# Nanobody substitutions against an Arm DNA-binding domain-containing protein

The target is an Arm DNA-binding domain-containing protein from Bordetella hinzii: MPIQVVPLTDARCRRAAFKLGGKNKLPDGGGLYLELKPNGSKTWRMRYVRPSTGKESTLTFGNYPAVSLAAAREKRAEAERKIAAGQDPDLKAAAPPPPPPPATTACRRTPSR

The starting nanobody, numbered sequentially rather than by an antibody scheme: EVQLVESGGGLVQPGGSLRLSCAASGSISNVKLMAWYRQAPGKGRELVAGITREGTTRYADSVKGRFTISRDNAKNTLYLQMNSLRPEDTAVYYCAFLMYSSRLGYLAFYWGQGTLVTVSS

Backbone model:
Amino acid sequence: MPIQVVPLTDARCRRAAFKLGGKNKLPDGGGLYLELKPNGSKTWRMRYVRPSTGKESTLTFGNYPAVSLAAAREKRAEAERKIAAGQDPDLKAAAPPPPPPPATTACRRTPSR
Amino acid sequence: EVQLVESGGGLVQPGGSLRLSCAASGSISNVKLMAWYRQAPGKGRELVAGITREGTTRYADSVKGRFTISRDNAKNTLYLQMNSLRPEDTAVYYCAFLMYSSRLGYLAFYWGQGTLVTVSS
């Protein structure tokens, strides 16, 4: 039973709000999702498999809108590249997460439908 | 669906050698990483060796120089040659293929059931 994910748009990211008892994790694909929190913050997270242990884990890329949809997708792609190379995407003794990249492109991704 | 079957485990004396094999079958496409993991009793699972789609190999520090990962892409088979075995290598060894899972929507490992390697004098 395949999961089909409709990618987010910037408008969706901007308008989304936490809903008690509702859907508060908005997937974008590739394990990336926007987490809506009760305090109103929106946090980019990514489900992935940690190569060092083979266990599922979650990355945090920062909050929307400081981290744009386009930037979050770039961070997901970079993390995927490291995972495919057998490397943990957030090396355990590493410095704090890098600052958000400059916004370059509006949130825009369409899976083939 | 993908099925992975490990073989080649067993009991061996320290200093001995074993060759593990992992045969994959089913809908195998675009495998990003093929890897061996191990889990000793009472310990967490750890990466032993991996080989990327491009052929780049990677080893845990504890096995470098003693273990060699290789593959035969025509047969979808992954190997681990284990030389100079030590008691601390005792573990269940798991084969894992990293592929995109359409069911989950992200990269995931497909796992074998494991093969036991015991290194004991």

All structures and binding outcomes here are computed predictions, not measurements.

## Trial 1: Thr52→His, Leu98→Tyr, Ser102→Arg

If Thr52→His, Leu98→Tyr and Ser102→Arg are introduced, binding is predicted to weaken sharply. In the starting binder, Thr52 in CDR2 rests on target Ala85, while in CDR3 Leu98 meets target Ile83 and Ser102 forms a backbone hydrogen bond with target Ile3. All three replacements are larger, so crowding is plausible, but the variant has no reliable pose to inspect. The starting design remains the incumbent.

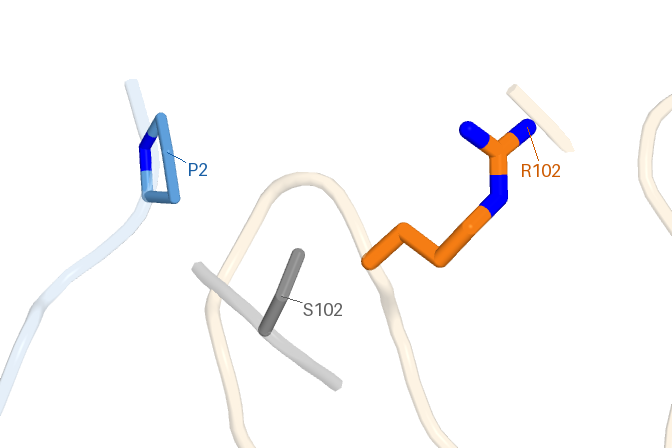
Ser102→Arg near target Pro2, with the variant overlaid on the earlier pose (old side chain gray, new one orange, target residues blue). Throughout, dashed lines are the polar contacts of just the one model drawn; the discussion ignores those that don't recur across predictions.

## Trial 2: Thr52→Leu, Ser102→Thr, Tyr106→His

The variant with Thr52→Leu, Ser102→Thr and Tyr106→His is predicted to lose much of its affinity. The incumbent's Tyr106, in CDR3, lies against target Gly30, Gly31 and Arg47 and hydrogen-bonds to Glu56. A shorter histidine might not span that site, but the residues facing target Ala85 and Ile3 change too, and no convincing complex forms to separate the effects. None is kept.

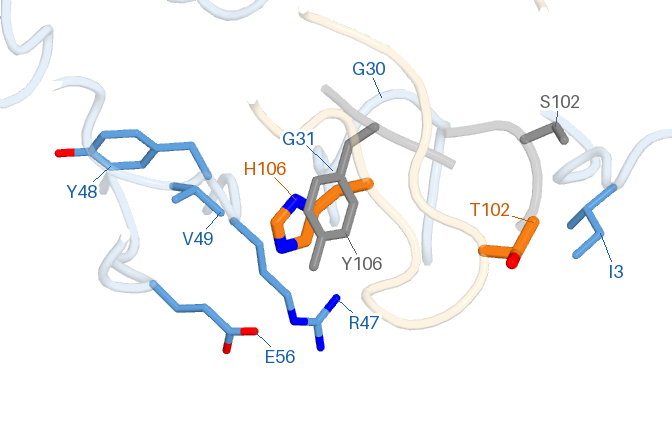
Tyr106→His and Ser102→Thr, with target Ile3, Gly30, Gly31, Arg47 and Glu56.

## Trial 3: Leu33→Phe, Glu54→Gly, Ser102→Pro

Predicted binding after Leu33→Phe, Glu54→Gly and Ser102→Pro is about the same. In CDR1, Phe33 reaches target Ala85 as well as the Gly86 that leucine touched. Binder Pro102 keeps the backbone bond to target Ile3 and adds contact with Pro2, while CDR2 position 54 has no steady partner before or after. The added contacts bring no net benefit, so the incumbent stays.

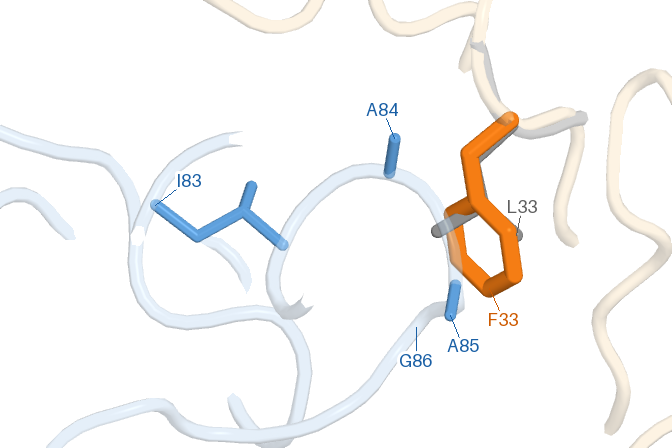
Leu33→Phe beside target Ile83 to Gly86, with the old binder overlaid on the new pose.

## Trial 4: Glu54→Gly, Ser102→Pro, Tyr106→Arg

Following Glu54→Gly, Ser102→Pro and Tyr106→Arg, the nanobody is modelled to bind more strongly. Arg106 lies against target Gly30, Gly31 and Arg47 as tyrosine did, but replaces the hydrogen bond to Glu56 with a salt bridge. Binder Pro102 only grazes target Pro2 here, and binder Gly54 has no stable contact. The charge pair is an attractive explanation, since the other two substitutions also appeared in the neutral trial 3, though arginine is not tested alone. All three pass into the new incumbent.

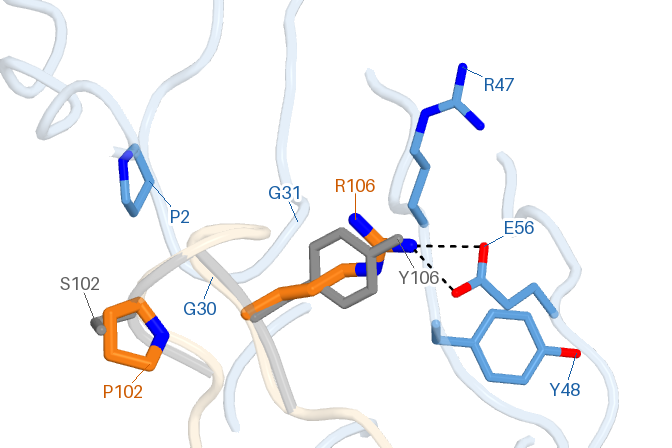
Tyr106→Arg and Ser102→Pro, with target Pro2, Gly30, Gly31, Arg47 and Glu56.

## Trial 5: Arg58→Ala, Arg106→Gly, Leu107→Lys

Computationally, the binder carrying Arg58→Ala, Arg106→Gly and Leu107→Lys binds far less favorably than the incumbent. Glycine cannot make the salt bridge to target Glu56, and alanine removes the CDR2 side chain that skims target Ala85, Gly86 and Gln87. Binder Leu107 leans on target Glu80, so lysine might seem a natural partner, but it does not rescue this combination. The variant finds no dependable pose and is dropped.

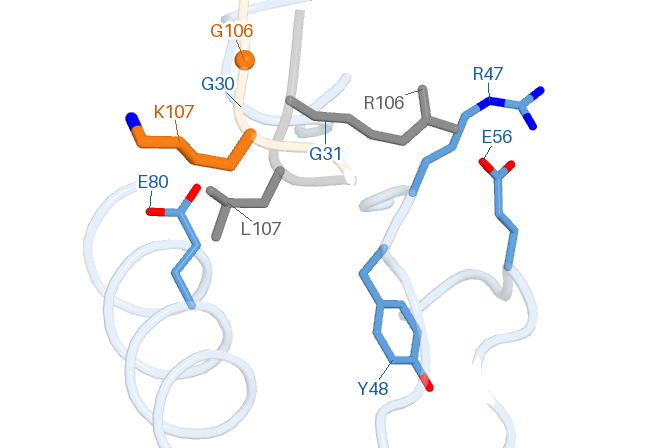
Leu107→Lys and Arg106→Gly overlaid on the earlier pose, with target Gly30, Arg47, Glu56 and Glu80.

## Trial 6: Arg103→Tyr

With Arg103→Tyr, the binder is expected to bind more tightly. The CDR3 arginine only brushes target Pro2, whereas tyrosine brushes both Pro2 and Ile3. An uncharged ring probably suits this nonpolar N-terminal stretch better, although such light contacts explain the gain only in part. Tyr103 is carried forward.

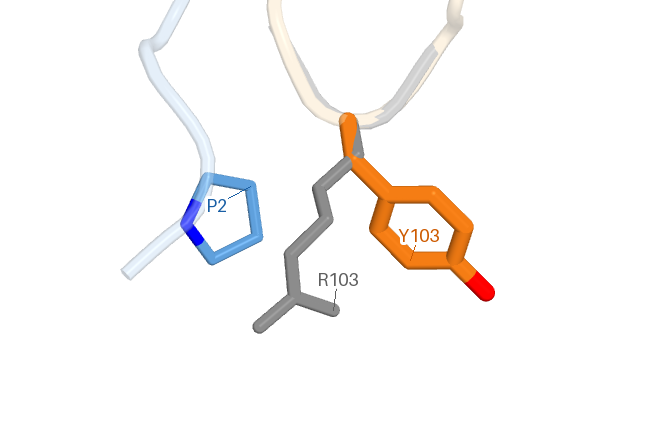
Arg103→Tyr beside target Pro2.

## Trial 7: Thr52→Phe, Leu98→Met, Leu107→Val

If Thr52→Phe, Leu98→Met and Leu107→Val go in together, predicted binding weakens greatly. The original residues meet target Ala85, Ile83 and Glu80 respectively, all in one helical stretch. A bulky ring, a more flexible chain and a shorter branch could each spoil that fit, and without a trustworthy model of the complex the cause stays open. The incumbent is unchanged.

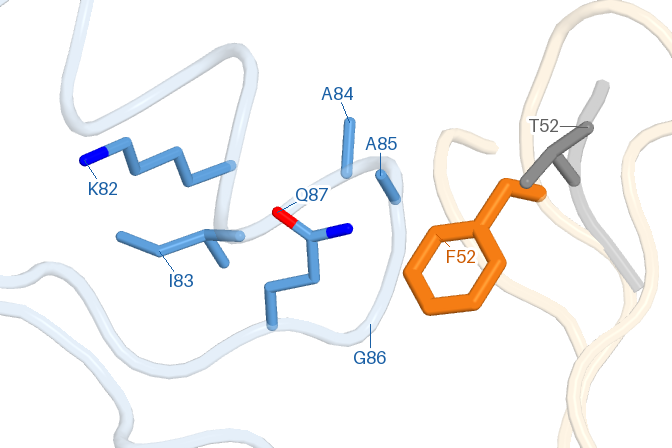
Thr52→Phe overlaid on the earlier pose, beside target Lys82 to Gln87.

## Trial 8: Arg106→Lys

The Arg106→Lys variant is expected to suffer a large loss of affinity. Binder Arg106 covers target Gly30, Gly31 and Arg47 and pairs with Glu56, despite the nearby positive charge of Arg47. Lysine preserves the charge, yet the complex no longer settles into a credible arrangement. Since tyrosine also supported binding here, the site probably favors a flat group that can both lie against the surface and donate a hydrogen bond. Arg106 stays.

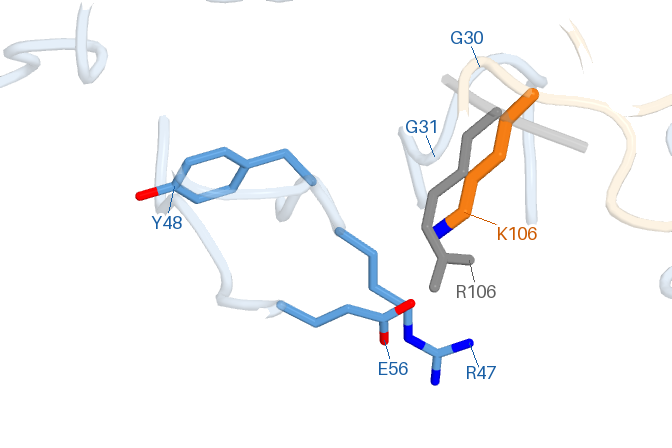
Arg106→Lys overlaid on the earlier pose, with target Gly30, Gly31, Arg47 and Glu56.

## Trial 9: Thr52→Leu

Modelled binding after Thr52→Leu is much weaker. Leucine still touches target Ala85, as threonine does, but the binder shifts on the target. This suggests that CDR2 sits too close to the end of the helix to accept a longer side chain. The substitution is discarded, and bulk here may also have contributed to the losses in trials 1, 2 and 7.

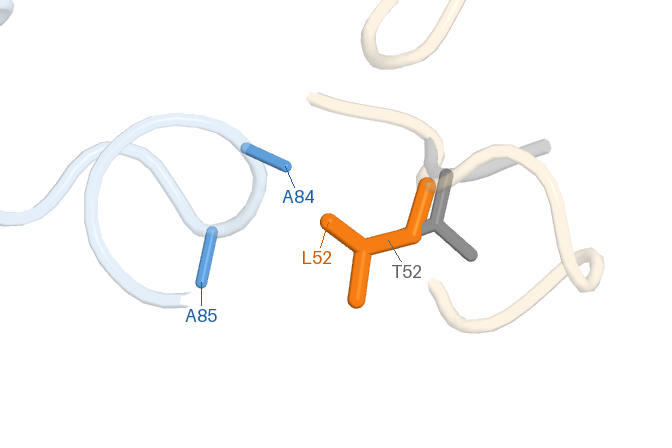
Thr52→Leu near target Ala84 and Ala85, with the old binder overlaid on the new pose.

## Trial 10: Arg58→His, Leu98→Phe, Gly105→Ala

Following Arg58→His, Leu98→Phe and Gly105→Ala, the nanobody is predicted to bind far more weakly. In the incumbent, Arg58 touches target Gln87, Leu98 sits against target Ile83, and Gly105 in CDR3 makes a backbone hydrogen bond with target Gly30. Lost reach at the first site or added bulk at the others could be responsible, but the variant cannot be placed reliably. It is set aside.

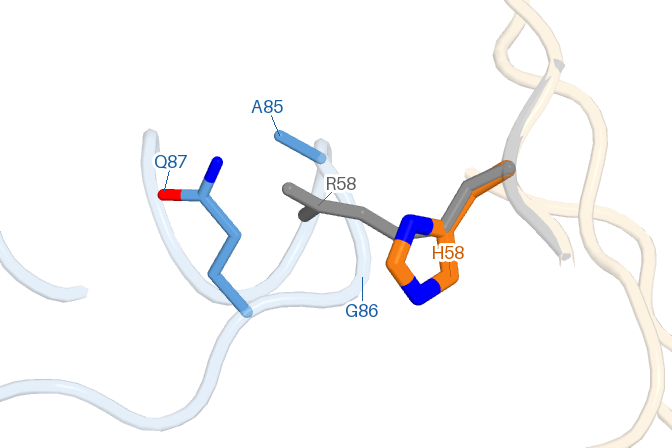
Arg58→His overlaid on the earlier pose, with target Ala85, Gly86 and Gln87.

## Trial 11: Leu33→Phe

In the computation, the binder carrying Leu33→Phe compares favorably with the incumbent. Leucine only skims target Ile83, Ala84 and Gly86, while phenylalanine settles against Ala85 and Gly86. The binder's framework Leu47 also gains contact with target Ser52. Small residues at the end of the target helix plausibly leave a surface that a broad ring covers well. Part of a neutral combination in trial 3, Phe33 helps as a single substitution in this background and is kept.

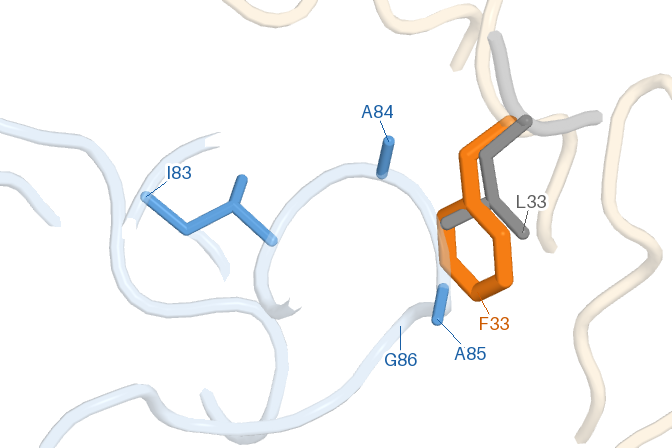
Leu33→Phe with target Ile83, Ala84, Ala85 and Gly86.

## Trial 12: Phe109→Leu

With Phe109→Leu, tighter binding is expected. Both side chains at this CDR3 position rest on target Val49 and Gly54, so the contacts alone do not explain the improvement. Leucine may fit those strand residues more comfortably while keeping the patch hydrophobic. This variant becomes the incumbent.

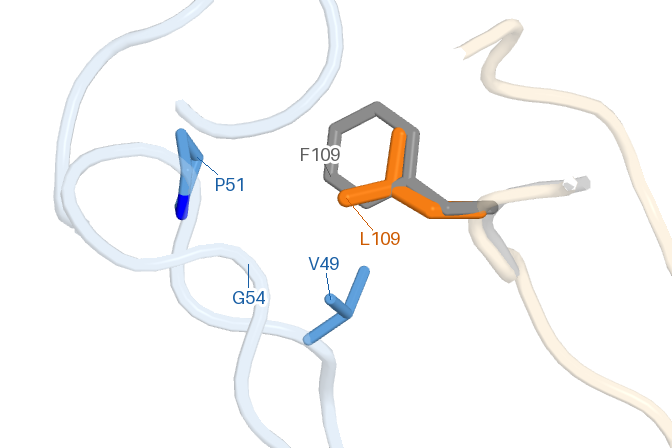
Phe109→Leu with target Val49, Pro51 and Gly54.

## Trial 13: Gly105→Leu

If Gly105→Leu is introduced, binding is predicted to weaken. The backbone bond to target Gly30 survives, and leucine adds contacts with target Ile3, Gln4 and Val5. However, binder Pro102 loses both its contact with target Pro2 and its backbone bond to Ile3, and binder Leu107 leaves target Glu80. The new side chain seems to cost its neighbors more than it contributes, so Gly105 stays.

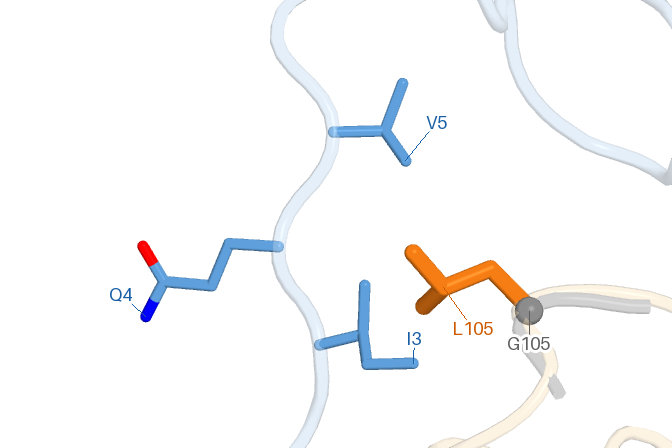
Gly105→Leu with target Ile3, Gln4 and Val5.

## Trial 14: Leu98→Lys, Tyr103→Ile, Gly105→Asp

The variant combining Leu98→Lys, Tyr103→Ile and Gly105→Asp loses a great deal of predicted affinity. Lysine brings charge to the hydrophobic contact with target Ile83, isoleucine removes the ring now lying on target Met1 and Pro2, and aspartate adds a charged side chain where the backbone approaches target Gly30. Any of these could hurt, and no well-defined complex emerges. The incumbent holds.

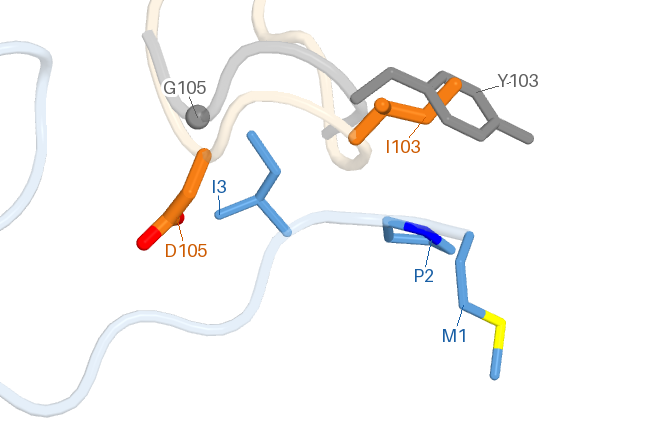
Tyr103→Ile and Gly105→Asp overlaid on the earlier pose, with target Met1, Pro2 and Ile3.

## Trial 15: Lys32→Ile

Computed binding after Lys32→Ile is weaker. Either residue at this CDR1 position touches target Ala84, but with isoleucine, binder Leu107 loses its contact with target Glu80. The branched side chain may subtly change how the loops sit along the helix, though the local contact does not show why. Lys32 is retained.

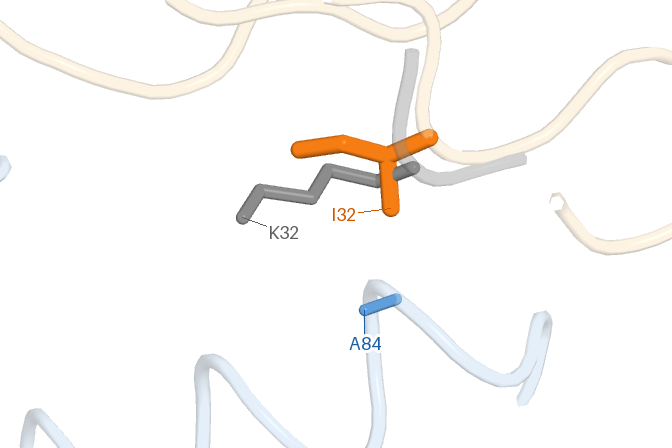
Lys32→Ile beside target Ala84.

## Trial 16: Thr52→Val

Following Thr52→Val, the nanobody is predicted to bind about as strongly as before. Valine keeps the contact with target Ala85, although binder Phe33 loses its own, and binder Arg58 trades packing against target Gly86 for a hydrogen bond to its backbone. Valine has nearly threonine's shape without the hydroxyl, so, taken with the leucine result, compactness appears to matter more than polarity. With no clear gain, the incumbent keeps Thr52.

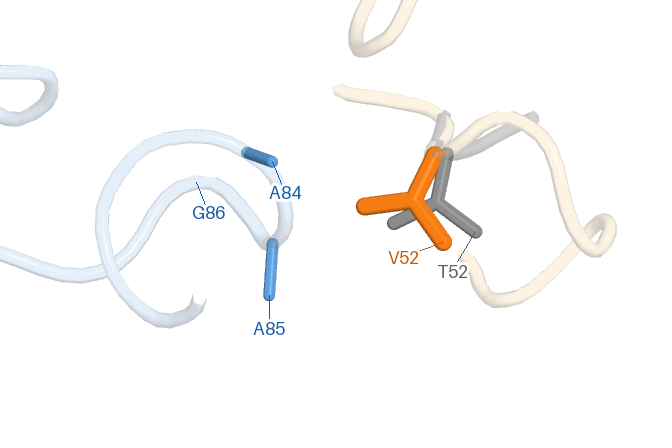
Thr52→Val near target Ala84, Ala85 and Gly86, with the old binder overlaid on the new pose.

## Trial 17: Pro102→Leu, Gly105→Arg, Leu109→Glu

Computationally, the binder carrying Pro102→Leu, Gly105→Arg and Leu109→Glu compares very unfavorably with the incumbent. The first two substitutions alter residues whose backbones bond to target Ile3 and Gly30. The third puts a carboxylate where leucine covers target Val49 and Gly54, probably a poor match for a nonpolar patch. The resulting pose is too uncertain to apportion the loss, and none is adopted.

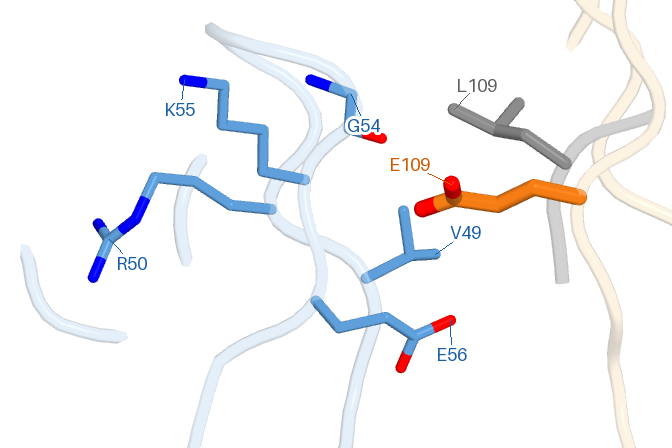
Leu109→Glu overlaid on the earlier pose, with target Val49, Arg50, Gly54, Lys55 and Glu56.

## Trial 18: Tyr103→Trp

With Tyr103→Trp, the binder is expected to bind much less tightly. Tyrosine lies on target Met1 and Pro2, whereas tryptophan meets target Arg47, Glu56 and Ser57 in an altered pose. Binder Pro102 also loses contact with target Pro2. The larger ring apparently finds a different site at the expense of the grip on the target's N-terminus. Tyr103 stays.

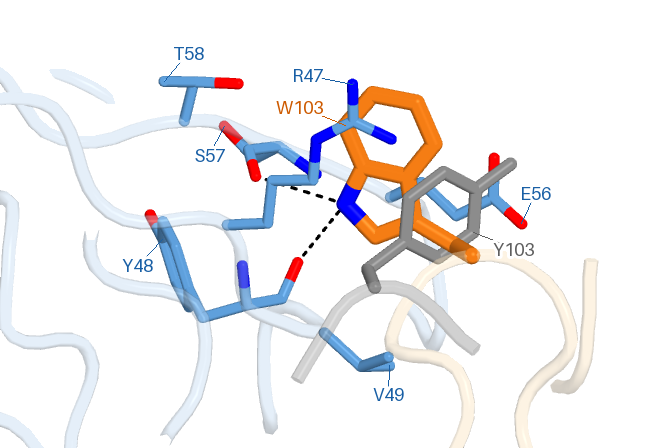
Tyr103→Trp near target Arg47, Glu56 and Ser57, with the old binder overlaid on the new pose.

## Trial 19: Lys32→Arg, Phe33→Ile, Leu98→Ile

If Lys32→Arg, Phe33→Ile and Leu98→Ile are introduced, modelled binding falls steeply. The incumbent's three residues together cover target Ile83 through Gly86. Each substitution preserves charge or hydrophobicity while changing shape, which suggests that this surface demands a close steric fit. No reliable pose is found, no single substitution can be blamed, and the incumbent stands.

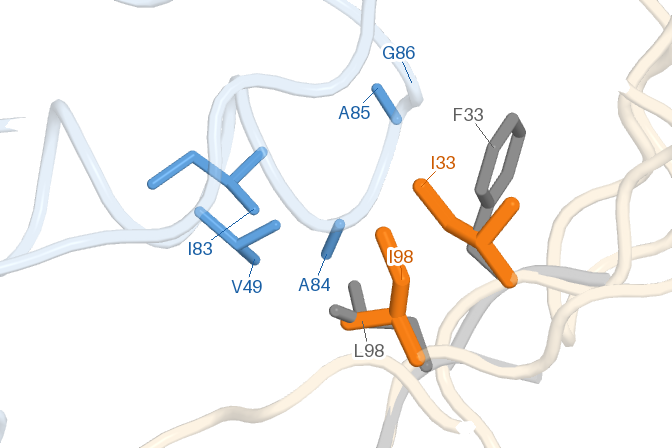
Phe33→Ile and Leu98→Ile overlaid on the earlier pose, with target Val49 and Ile83 to Gly86.

## The design with Leu33→Phe, Glu54→Gly, Ser102→Pro, Arg103→Tyr, Tyr106→Arg and Phe109→Leu

The best design is the incumbent from trial 12. It has a confidently modelled interface and is predicted to bind far better than the starting nanobody.

Its sequence: EVQLVESGGGLVQPGGSLRLSCAASGSISNVKFMAWYRQAPGKGRELVAGITRGGTTRYADSVKGRFTISRDNAKNTLYLQMNSLRPEDTAVYYCAFLMYSPYLGRLALYWGQGTLVTVSS

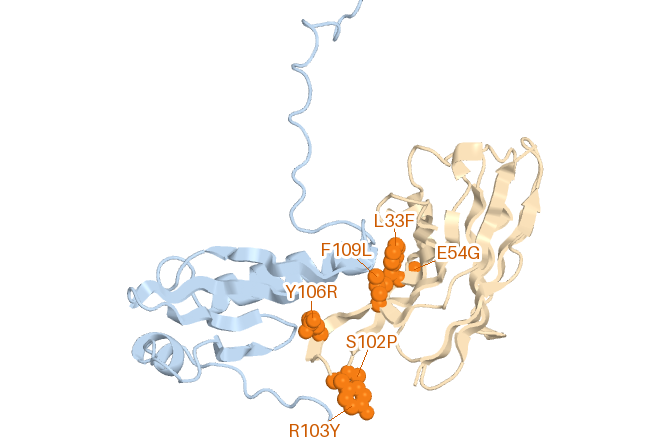
The whole final complex, with the target pale blue, the binder pale orange and the side chains that differ from the start as orange spheres.

## What the predictions favor

Along the target's Glu80 to Gly86, the predictions favor closely fitted binder side chains: an aromatic ring at 33, a compact threonine or valine at 52, and lysine over isoleucine at 32. Leu98, Leu107 and Arg58 complete this face of the binder. Every variant replacing them fares badly, but always with other substitutions present, so their individual requirements remain uncertain.

In CDR3, the favored design has arginine at 106, lying on target Gly30, Gly31 and Arg47 and pairing with Glu56, and leucine rather than phenylalanine at 109, against target Val49 and Gly54. Binder Pro102 and Tyr103 hold the target's N-terminus, while Gly105 bonds to the backbone of target Gly30. The framework residues Tyr37, Leu47 and Trp111, never varied, cover target Pro51 to Gly54.

The predictions argue against extra bulk at binder positions 52 and 105, tryptophan at 103, lysine at 106 and, more tentatively, charge at 98 or 109. They favor side chains that match the local shape while leaving neighboring contacts and backbone hydrogen bonds intact.